The target is a nucleotide-binding universal stress protein of the UspA family, from Halohasta.

Target sequence: MVVLAAISDADTDEQILAEAVKLADAFDDELHVVHVRSYDSLSDTEQDATDKTVKQQTKAIAAAAVEDVDRSVVPVGLIGQPAAEILEYAEEIDTRYLVIGGQKRSPVGKALFGSTTQKVLLGAERPVVTVMG

Starting minibinder: MMKTYVYKFKLKRKEDLVKKYGLVPFVILIIILPAKNDEEADKKVAELLKALEENYEDIELLKKVVDITDEQIKDFYN

The two are predicted to dock like this:
Amino acid sequence: MVVLAAISDADTDEQILAEAVKLADAFDDELHVVHVRSYDSLSDTEQDATDKTVKQQTKAIAAAAVEDVDRSVVPVGLIGQPAAEILEYAEEIDTRYLVIGGQKRSPVGKALFGSTTQKVLLGAERPVVTVMG
Amino acid sequence: MMKTYVYKFKLKRKEDLVKKYGLVPFVILIIILPAKNDEEADKKVAELLKALEENYEDIELLKKVVDITDEQIKDFYN
Repeated sequence: MVVLAAISDADTDEQILAEAVKLADAFDDELHVVHVRSYDSLSDTEQDATDKTVKQQTKAIAAAAVEDVDRSVVPVGLIGQPAAEILEYAEEIDTRYLVIGGQKRSPVGKALFGSTTQKVLLGAERPVVTVMG
Repeated sequence: MMKTYVYKFKLKRKEDLVKKYGLVPFVILIIILPAKNDEEADKKVAELLKALEENYEDIELLKKVVDITDEQIKDFYN
């Protein structure tokens, strides 16, 4: 089985990775770290590039995020609707735990979730660990 | 038949991890998982927390919800 961590917010990526690394080590699982870019977020030049090229660029973002992690990690780059891509990949690799981030509390003291985090929580059929700072 | 269980924990990280990785000292973990009943859900959560326990010096259960609906998930996190 695999532990899958989804990164999307640089402020909280280290918080997410800390938990995902520990889970992967505890179960002797592979650790995959996924970053997803939506088609709407691509620049004009990126939209002209092949899907393979954009996936490699996105994978490089995930690889940079795990550069200092002291274990093997499989960085993964995907393109599409972030929640859908994360959930589909999680089923593909037989995920034990999906580890994601939440938003910090708003100025009025309530936790704010991005639409991606909410959609992952609503669609997940595997255990989800949400790390909130 | 599977039910959706949600647990909310407040955790205090060990200081060496805070320093080593620049992590915040307190974190909220929200765990959503499928289980047939409370006993199975509690066992799955206990297994997960045991796997993480070396990261934390204190773990406090804040809230547990059973058979949560999609609308309640929105409210639970807010």

All structures and binding outcomes here are computed predictions, with no measured affinities behind them.

Round 1 makes the edits E47D and E54P. The binder's E47, in helix 2, rests against target F27, while E54, in the following loop, forms a salt bridge with target K22. Predicted affinity decreases, so the starting sequence remains the working design. D47 only grazes F27, P54 has no stable partner, and binder N55 loses its hydrogen bond to target E19. Trading a salt bridge for a proline that constrains the loop is a plausible cause, though the edits are not tested separately.

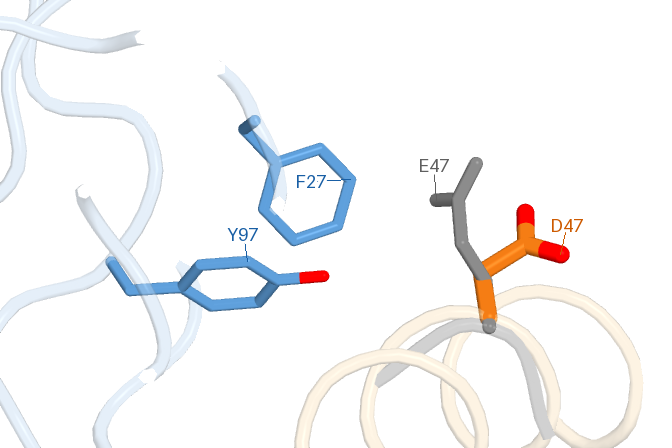
E47D beside target F27 and Y97, with the old side chain gray, the new one orange and target residues blue. Here and below, any dashes link polar atoms that lie close in one sampled model; the description keeps to bonds found in a majority of the models.

Round 2 pairs Y21F with I28A. The binder's Y21, in helix 1, brushes target E14, and I28, in strand 2, shares a backbone hydrogen bond with target M132. The pair is predicted to be harmless, but is not kept. F21 still brushes E14, A28 keeps the bond and settles against M132, and binder L29 gains contact with target V129. Strand pairing uses main-chain atoms, which probably explains why a small side chain suffices at position 28.

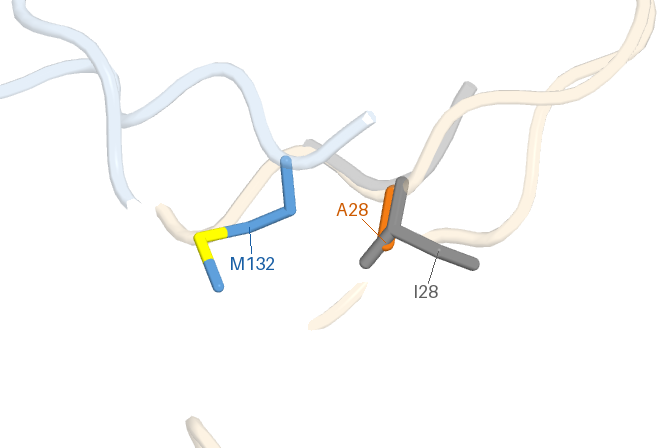
I28A beside target M132.

Round 3 changes two residues of strand 2 through I28T and I32L. I28 pairs with the backbone of target M132, while I32 pairs with target V128 and leans on target L121. The result is superior by the score and becomes the working design. These contacts all survive, T28 adds packing against M132, and target V129 now meets binder L29 instead of L48. Binder N55 loses its bond to target E19. Round 2 gained the same contacts without benefit, so they do not explain the improvement, and neither edit can take sole credit.

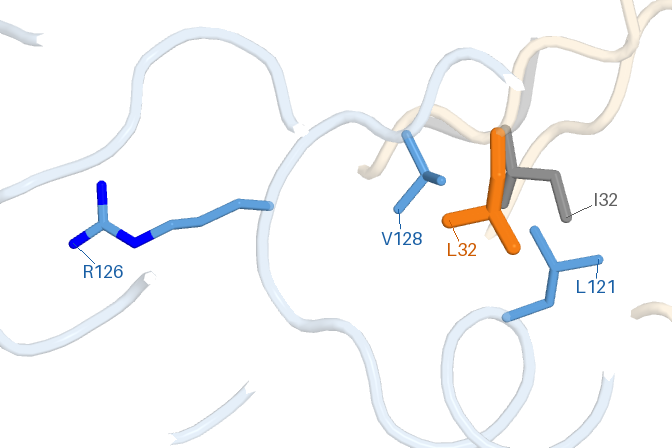
I32L among target L121, R126 and V128.

Round 4 tries V24I at a loop residue that lies against target Q15 and hydrogen bonds to it through the backbone. Predicted affinity holds steady, and valine stays. I24 preserves both interactions and reaches target G133, while binder L52 and N55 regain contact with target E19. The extra carbon seems to fit without contributing much.

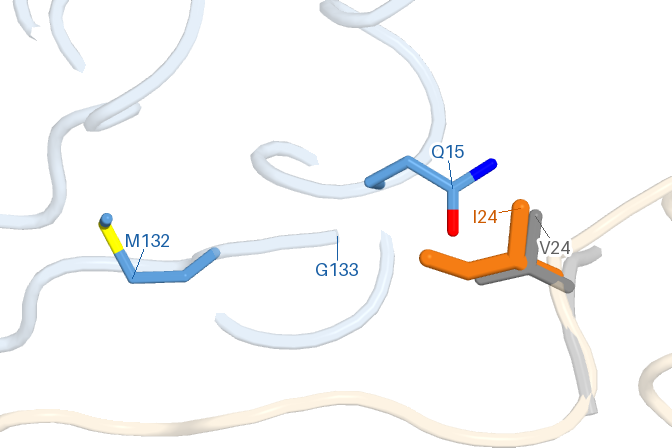
V24I near target Q15, M132 and G133.

Round 5 edits that loop with L23Y and V24S. The binder's L23 covers target E14, Q15 and A18, and V24 engages Q15. The variant is level with the working design and is set aside. Y23 retains E14 and Q15 but leaves A18, and S24 makes no lasting contact. The loop's exact packing against this target helix appears to be negotiable.

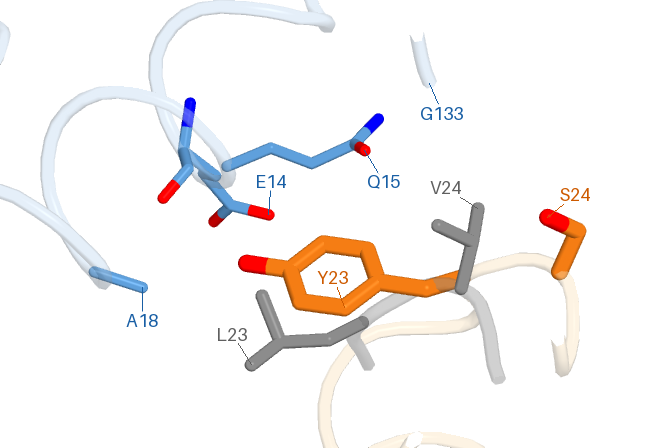
L23Y and V24S with target E14, Q15, A18 and G133.

In round 6, I30V shortens a strand 2 residue that pairs with the backbone of target T130 and touches target M132. The edit is predicted to be harmless and is not carried forward. V30 makes both interactions, as might be expected of another beta-branched residue well suited to a strand.

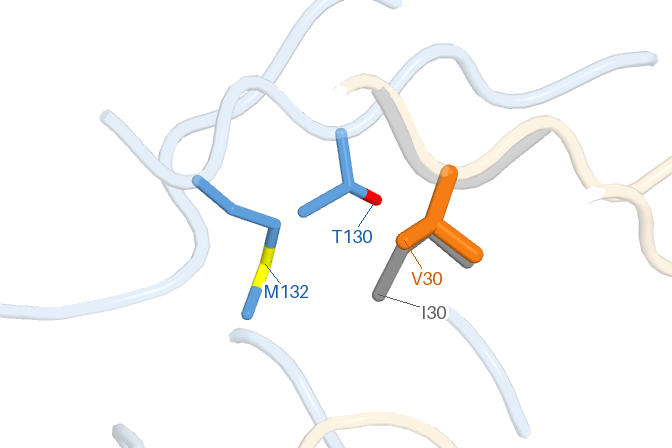
I30V beside target T130 and M132.

Round 7 combines E47D with Y77I. In the working design, E47 contacts target F27, and Y77, in helix 3, lies against target F113 and M132. There is no appreciable change in predicted affinity, and neither edit is kept. D47 again draws back from F27, while I77 sits against target F113 and Q118. An aliphatic group can apparently replace the ring, and the tolerance of D47 points toward E54P as the problem in round 1.

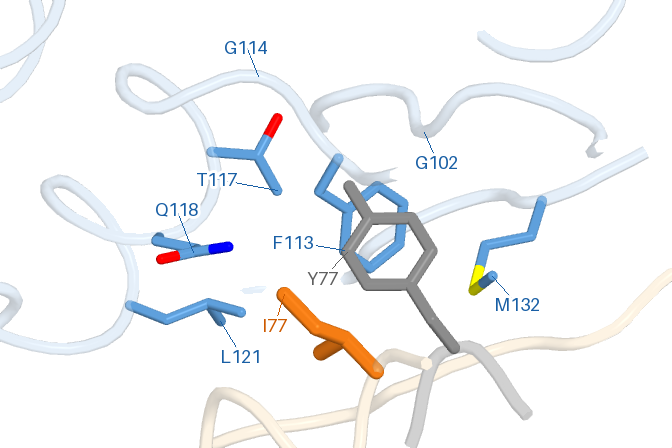
Y77I among target G102, F113, G114, T117, Q118, L121 and M132.

Round 8 introduces L23A and A51V. The binder's loop residue L23 spans target E14, Q15 and A18, and A51, in helix 2, faces target F27. This design is inferior by the score and is dropped. A23 only skims Q15, whereas V51 presses against target K22, L23, A26 and F27. Binder R13 also loses its salt bridge to target E19. Valine may crowd a tight junction between helices, or the shortened loop residue may offer too little surface; this pair cannot distinguish the two.

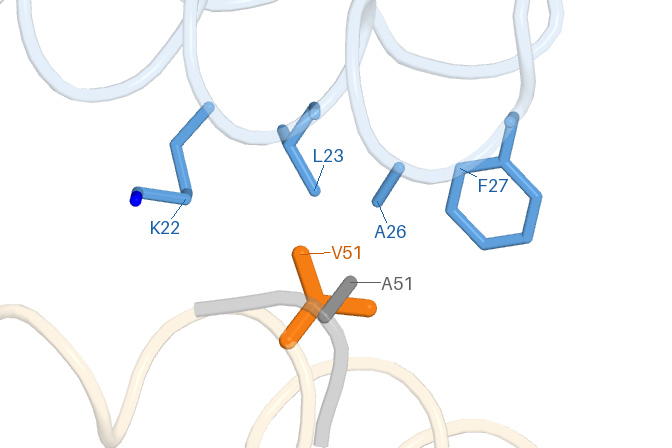
A51V facing target K22, L23, A26 and F27.

Round 9 tests R13H with Y77T. The binder's R13, in a loop, hydrogen bonds to target Q15 and forms the salt bridge with E19, while Y77 touches target F113 and M132. Predicted binding is about the same, so the working design stands. H13 bonds to target K22 instead, T77 keeps F113, and binder I30 also reaches F113. Binder L23 lets go of target E14 and A18. The new contacts may offset the losses, or the lost ones may simply matter little.

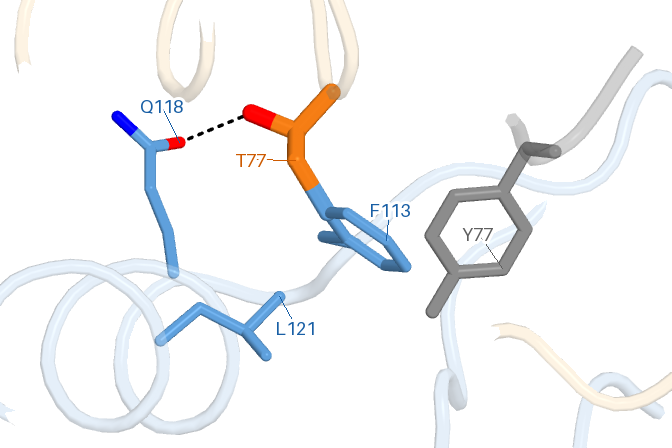
Y77T near target F113, Q118 and L121, with the old binder laid onto the new pose.

Round 10 alters helix 3 with I73L and Y77F. I73 nestles among target F113, L121 and L122, and Y77 meets target F113 and M132. The edits are predicted to be harmless and are left behind. L73 keeps the same partners, while F77 adds target T117, L121 and T130. This largely hydrophobic patch seems to accept several shapes, and touching more of it need not raise predicted affinity.

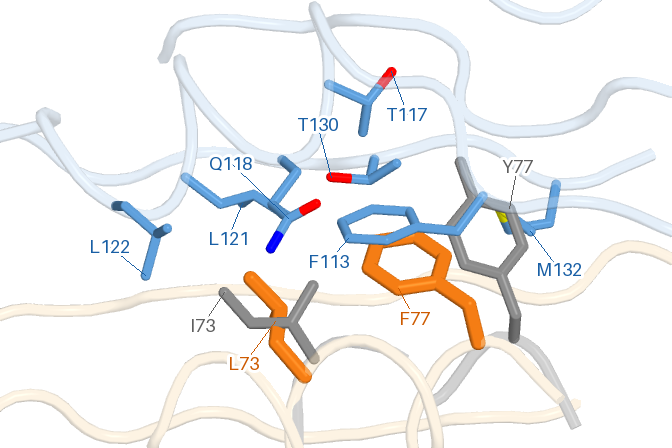
Y77F and I73L with target F113, T117, Q118, L121, L122, T130 and M132.

Round 11 makes E47G alone, removing the helix 2 side chain that rests on target F27. Predicted affinity is essentially unchanged, and glutamate is retained. G47 has only a faint contact with F27. Because this edit stands alone, it is good evidence that the glutamate contributes little to modelled binding.

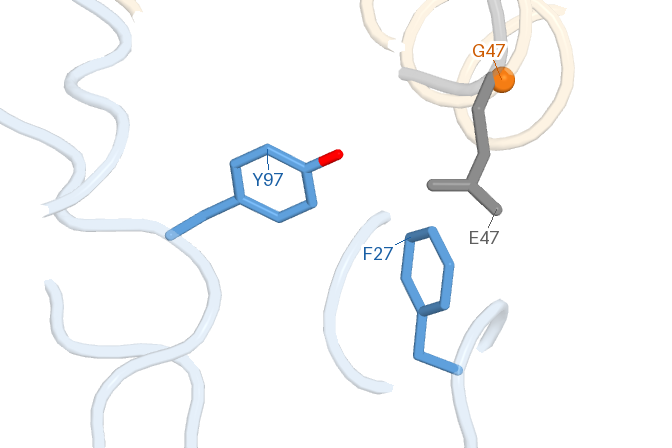
E47G beside target F27 and Y97.

Round 12 brings P34K and N55S. The binder's P34, in strand 2, sits against target P127, and loop residue N55 against target K22. Predicted affinity increases, and both edits enter the working design. K34 only brushes target A124 and E125, and S55 is just within reach of K22. Elsewhere, binder L48 replaces L29 against target V129, and binder K74 meets target Q118. A positive charge near E125 could help, as could freeing the strand from proline, but the contribution of S55 cannot be separated out.

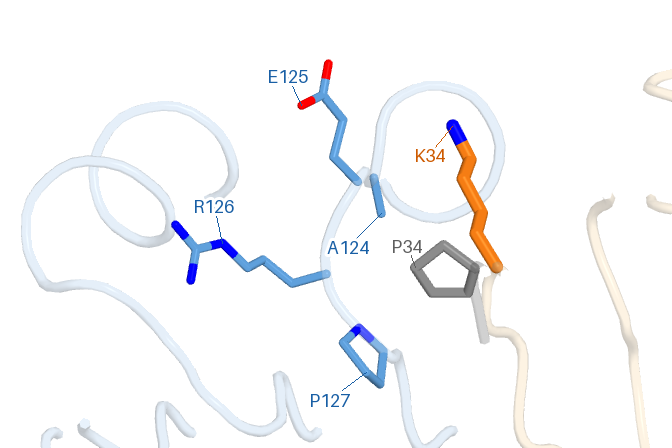
P34K near target A124, E125, R126 and P127.

Round 13 returns to helix 3 with K74N and Y77V. K74 lies along target Q118, and Y77 now contacts target F113, L121 and T130. The variant ties with the working design and is not adopted. N74 largely withdraws from Q118, while V77 meets target A111, L112, F113 and M132. Every residue tried at position 77 keeps F113, which may be why they substitute so readily.

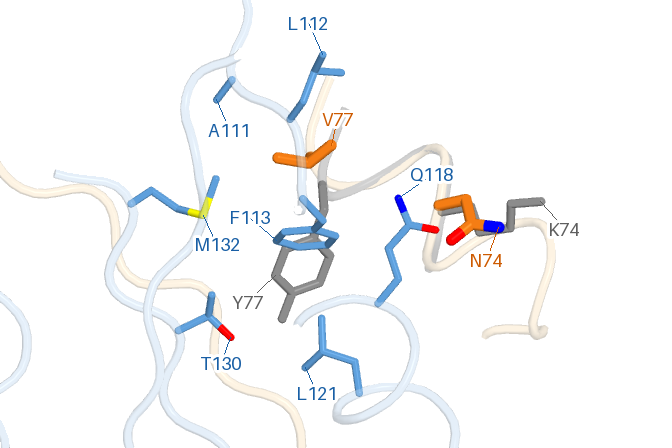
Y77V and K74N with target A111, L112, F113, Q118, L121, T130 and M132.

Round 14 reverses a charge with E39K, at a helix 2 position that has no consistent target partner. The edit is predicted to be harmless and is not kept. K39 finds no partner either, so its charge is probably too distant to matter.

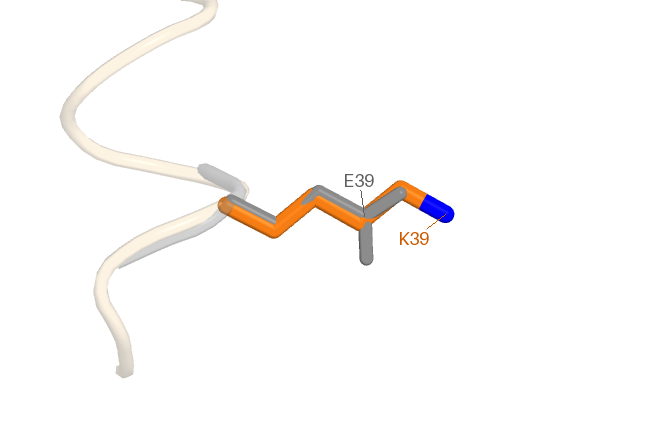
E39K, with no target residue close enough to draw.

In round 15, V24T puts a hydroxyl on the loop residue that touches target Q15. Predicted affinity stays where it was, and so does the working design. T24 makes only glancing contact with Q15. Together with the isoleucine and serine variants, this suggests that little depends on this side chain.

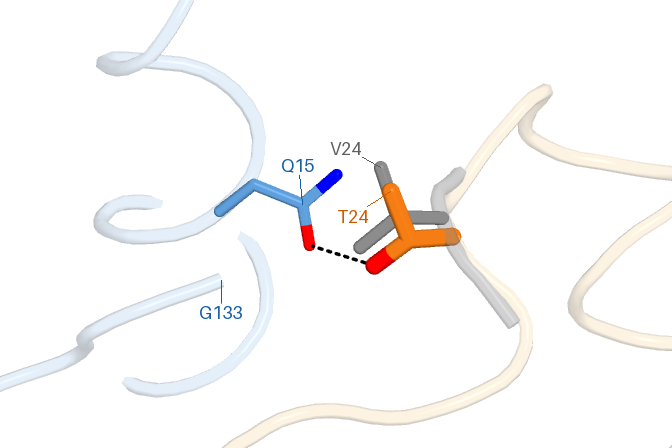
V24T near target Q15 and G133.

Round 16 combines L33W in strand 2 with A51I in helix 2. L33 rests on target P127, and A51 on target F27. The pair is predicted to be severely harmful and is discarded. W33 adds target Y97, and I51 adds target K22 and A26. Meanwhile, binder L48 loses target Y97 and V129, and binder L52 loses target L23. The larger side chains probably wedge helix 2 away from its hydrophobic seat. Both designs with a branched residue at position 51 fare poorly, although neither isolates that edit, and tryptophan could itself displace L48.

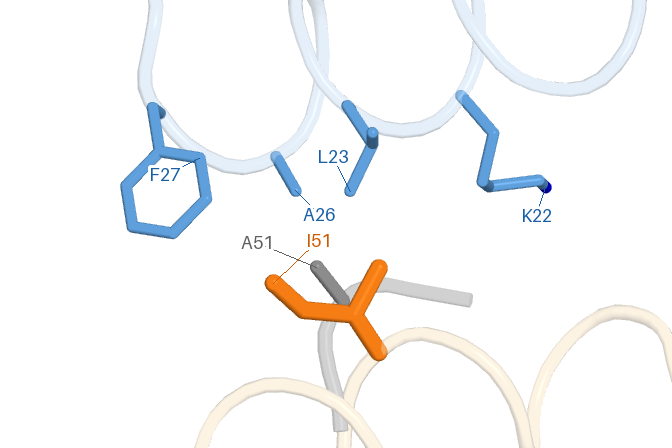
A51I facing target K22, L23, A26 and F27.

Round 17 tries Y56H in the loop after helix 2, where the tyrosine both lies against target E19 and hydrogen bonds to it. The edit is predicted to be helpful and joins the working design. H56 keeps the hydrogen bond without the packing. Binder L17, Y21 and L23 gain contacts with target K22, A18 and Q15, respectively, while binder R13 loses its bond to Q15 and L48 leaves target V129. The smaller ring may satisfy E19 while letting helix 1 settle closer to the target.

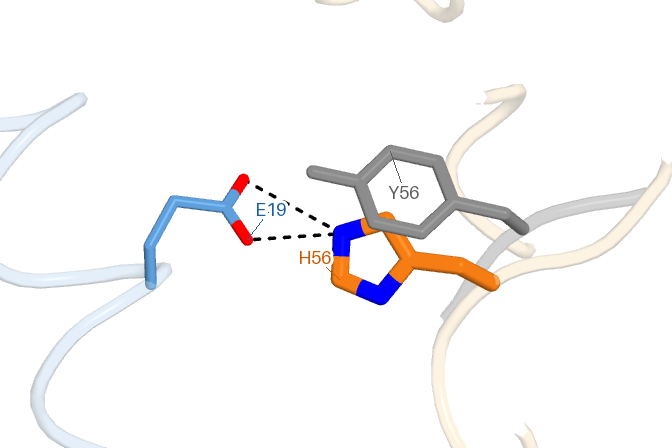
Y56H beside target E19.

Round 18 pairs K8R with T28S. The binder's K8, in strand 1, has no regular target contact, while T28 touches target M132 and pairs with its backbone. Predicted binding does not shift appreciably, and neither edit is retained. R8 remains unengaged, and S28 keeps both interactions, again suggesting that the backbone does most of the work at position 28.

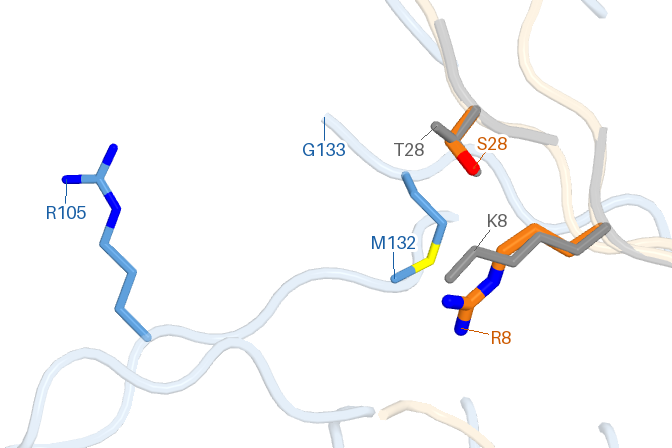
T28S and K8R with target R105, M132 and G133.

The best design overall carries I28T, I32L, P34K, N55S and Y56H. It is far superior to the start by the score, and its interface is predicted with confidence.

Final sequence: MMKTYVYKFKLKRKEDLVKKYGLVPFVTLIILLKAKNDEEADKKVAELLKALEESHEDIELLKKVVDITDEQIKDFYN

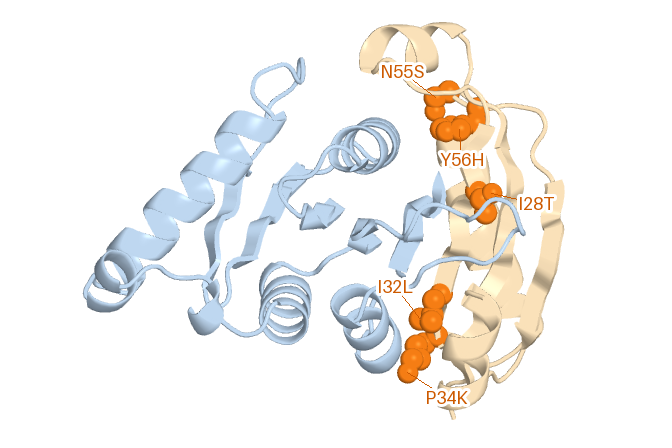
The final complex, with the target pale blue, the binder pale orange and side chains that differ from the start as orange spheres.

The predictions favor a binder that lays a strand alongside the target's own, with positions 28, 30 and 32 pairing with the backbones of target M132, T130 and V128. Position 28 accepts small or polar side chains, while aliphatic residues at 29, 30, 32 and 33 cover target V129, V131, M132, L121 and P127. Lysine at 34, introduced together with serine at 55, forms a salt bridge with target E125 in the final model.

Around that strand, the favored design has leucines at 48 and 52 against target Y97 and L23, a small alanine at 51 against target F27, and a compact hydrogen-bonding histidine at 56 for target E19. In helix 3, isoleucine or leucine at 73 suits target L122, and position 77 reaches target F113 with either an aromatic or a branched side chain. Binder positions 24, 39 and 47 appear forgiving.

The predictions argue against proline at 54 and added bulk at 51 or 33, with the caution that each was tested only alongside another edit. They favor side chains that leave helix 2 and its loop closely seated over larger ones that merely touch more of the target.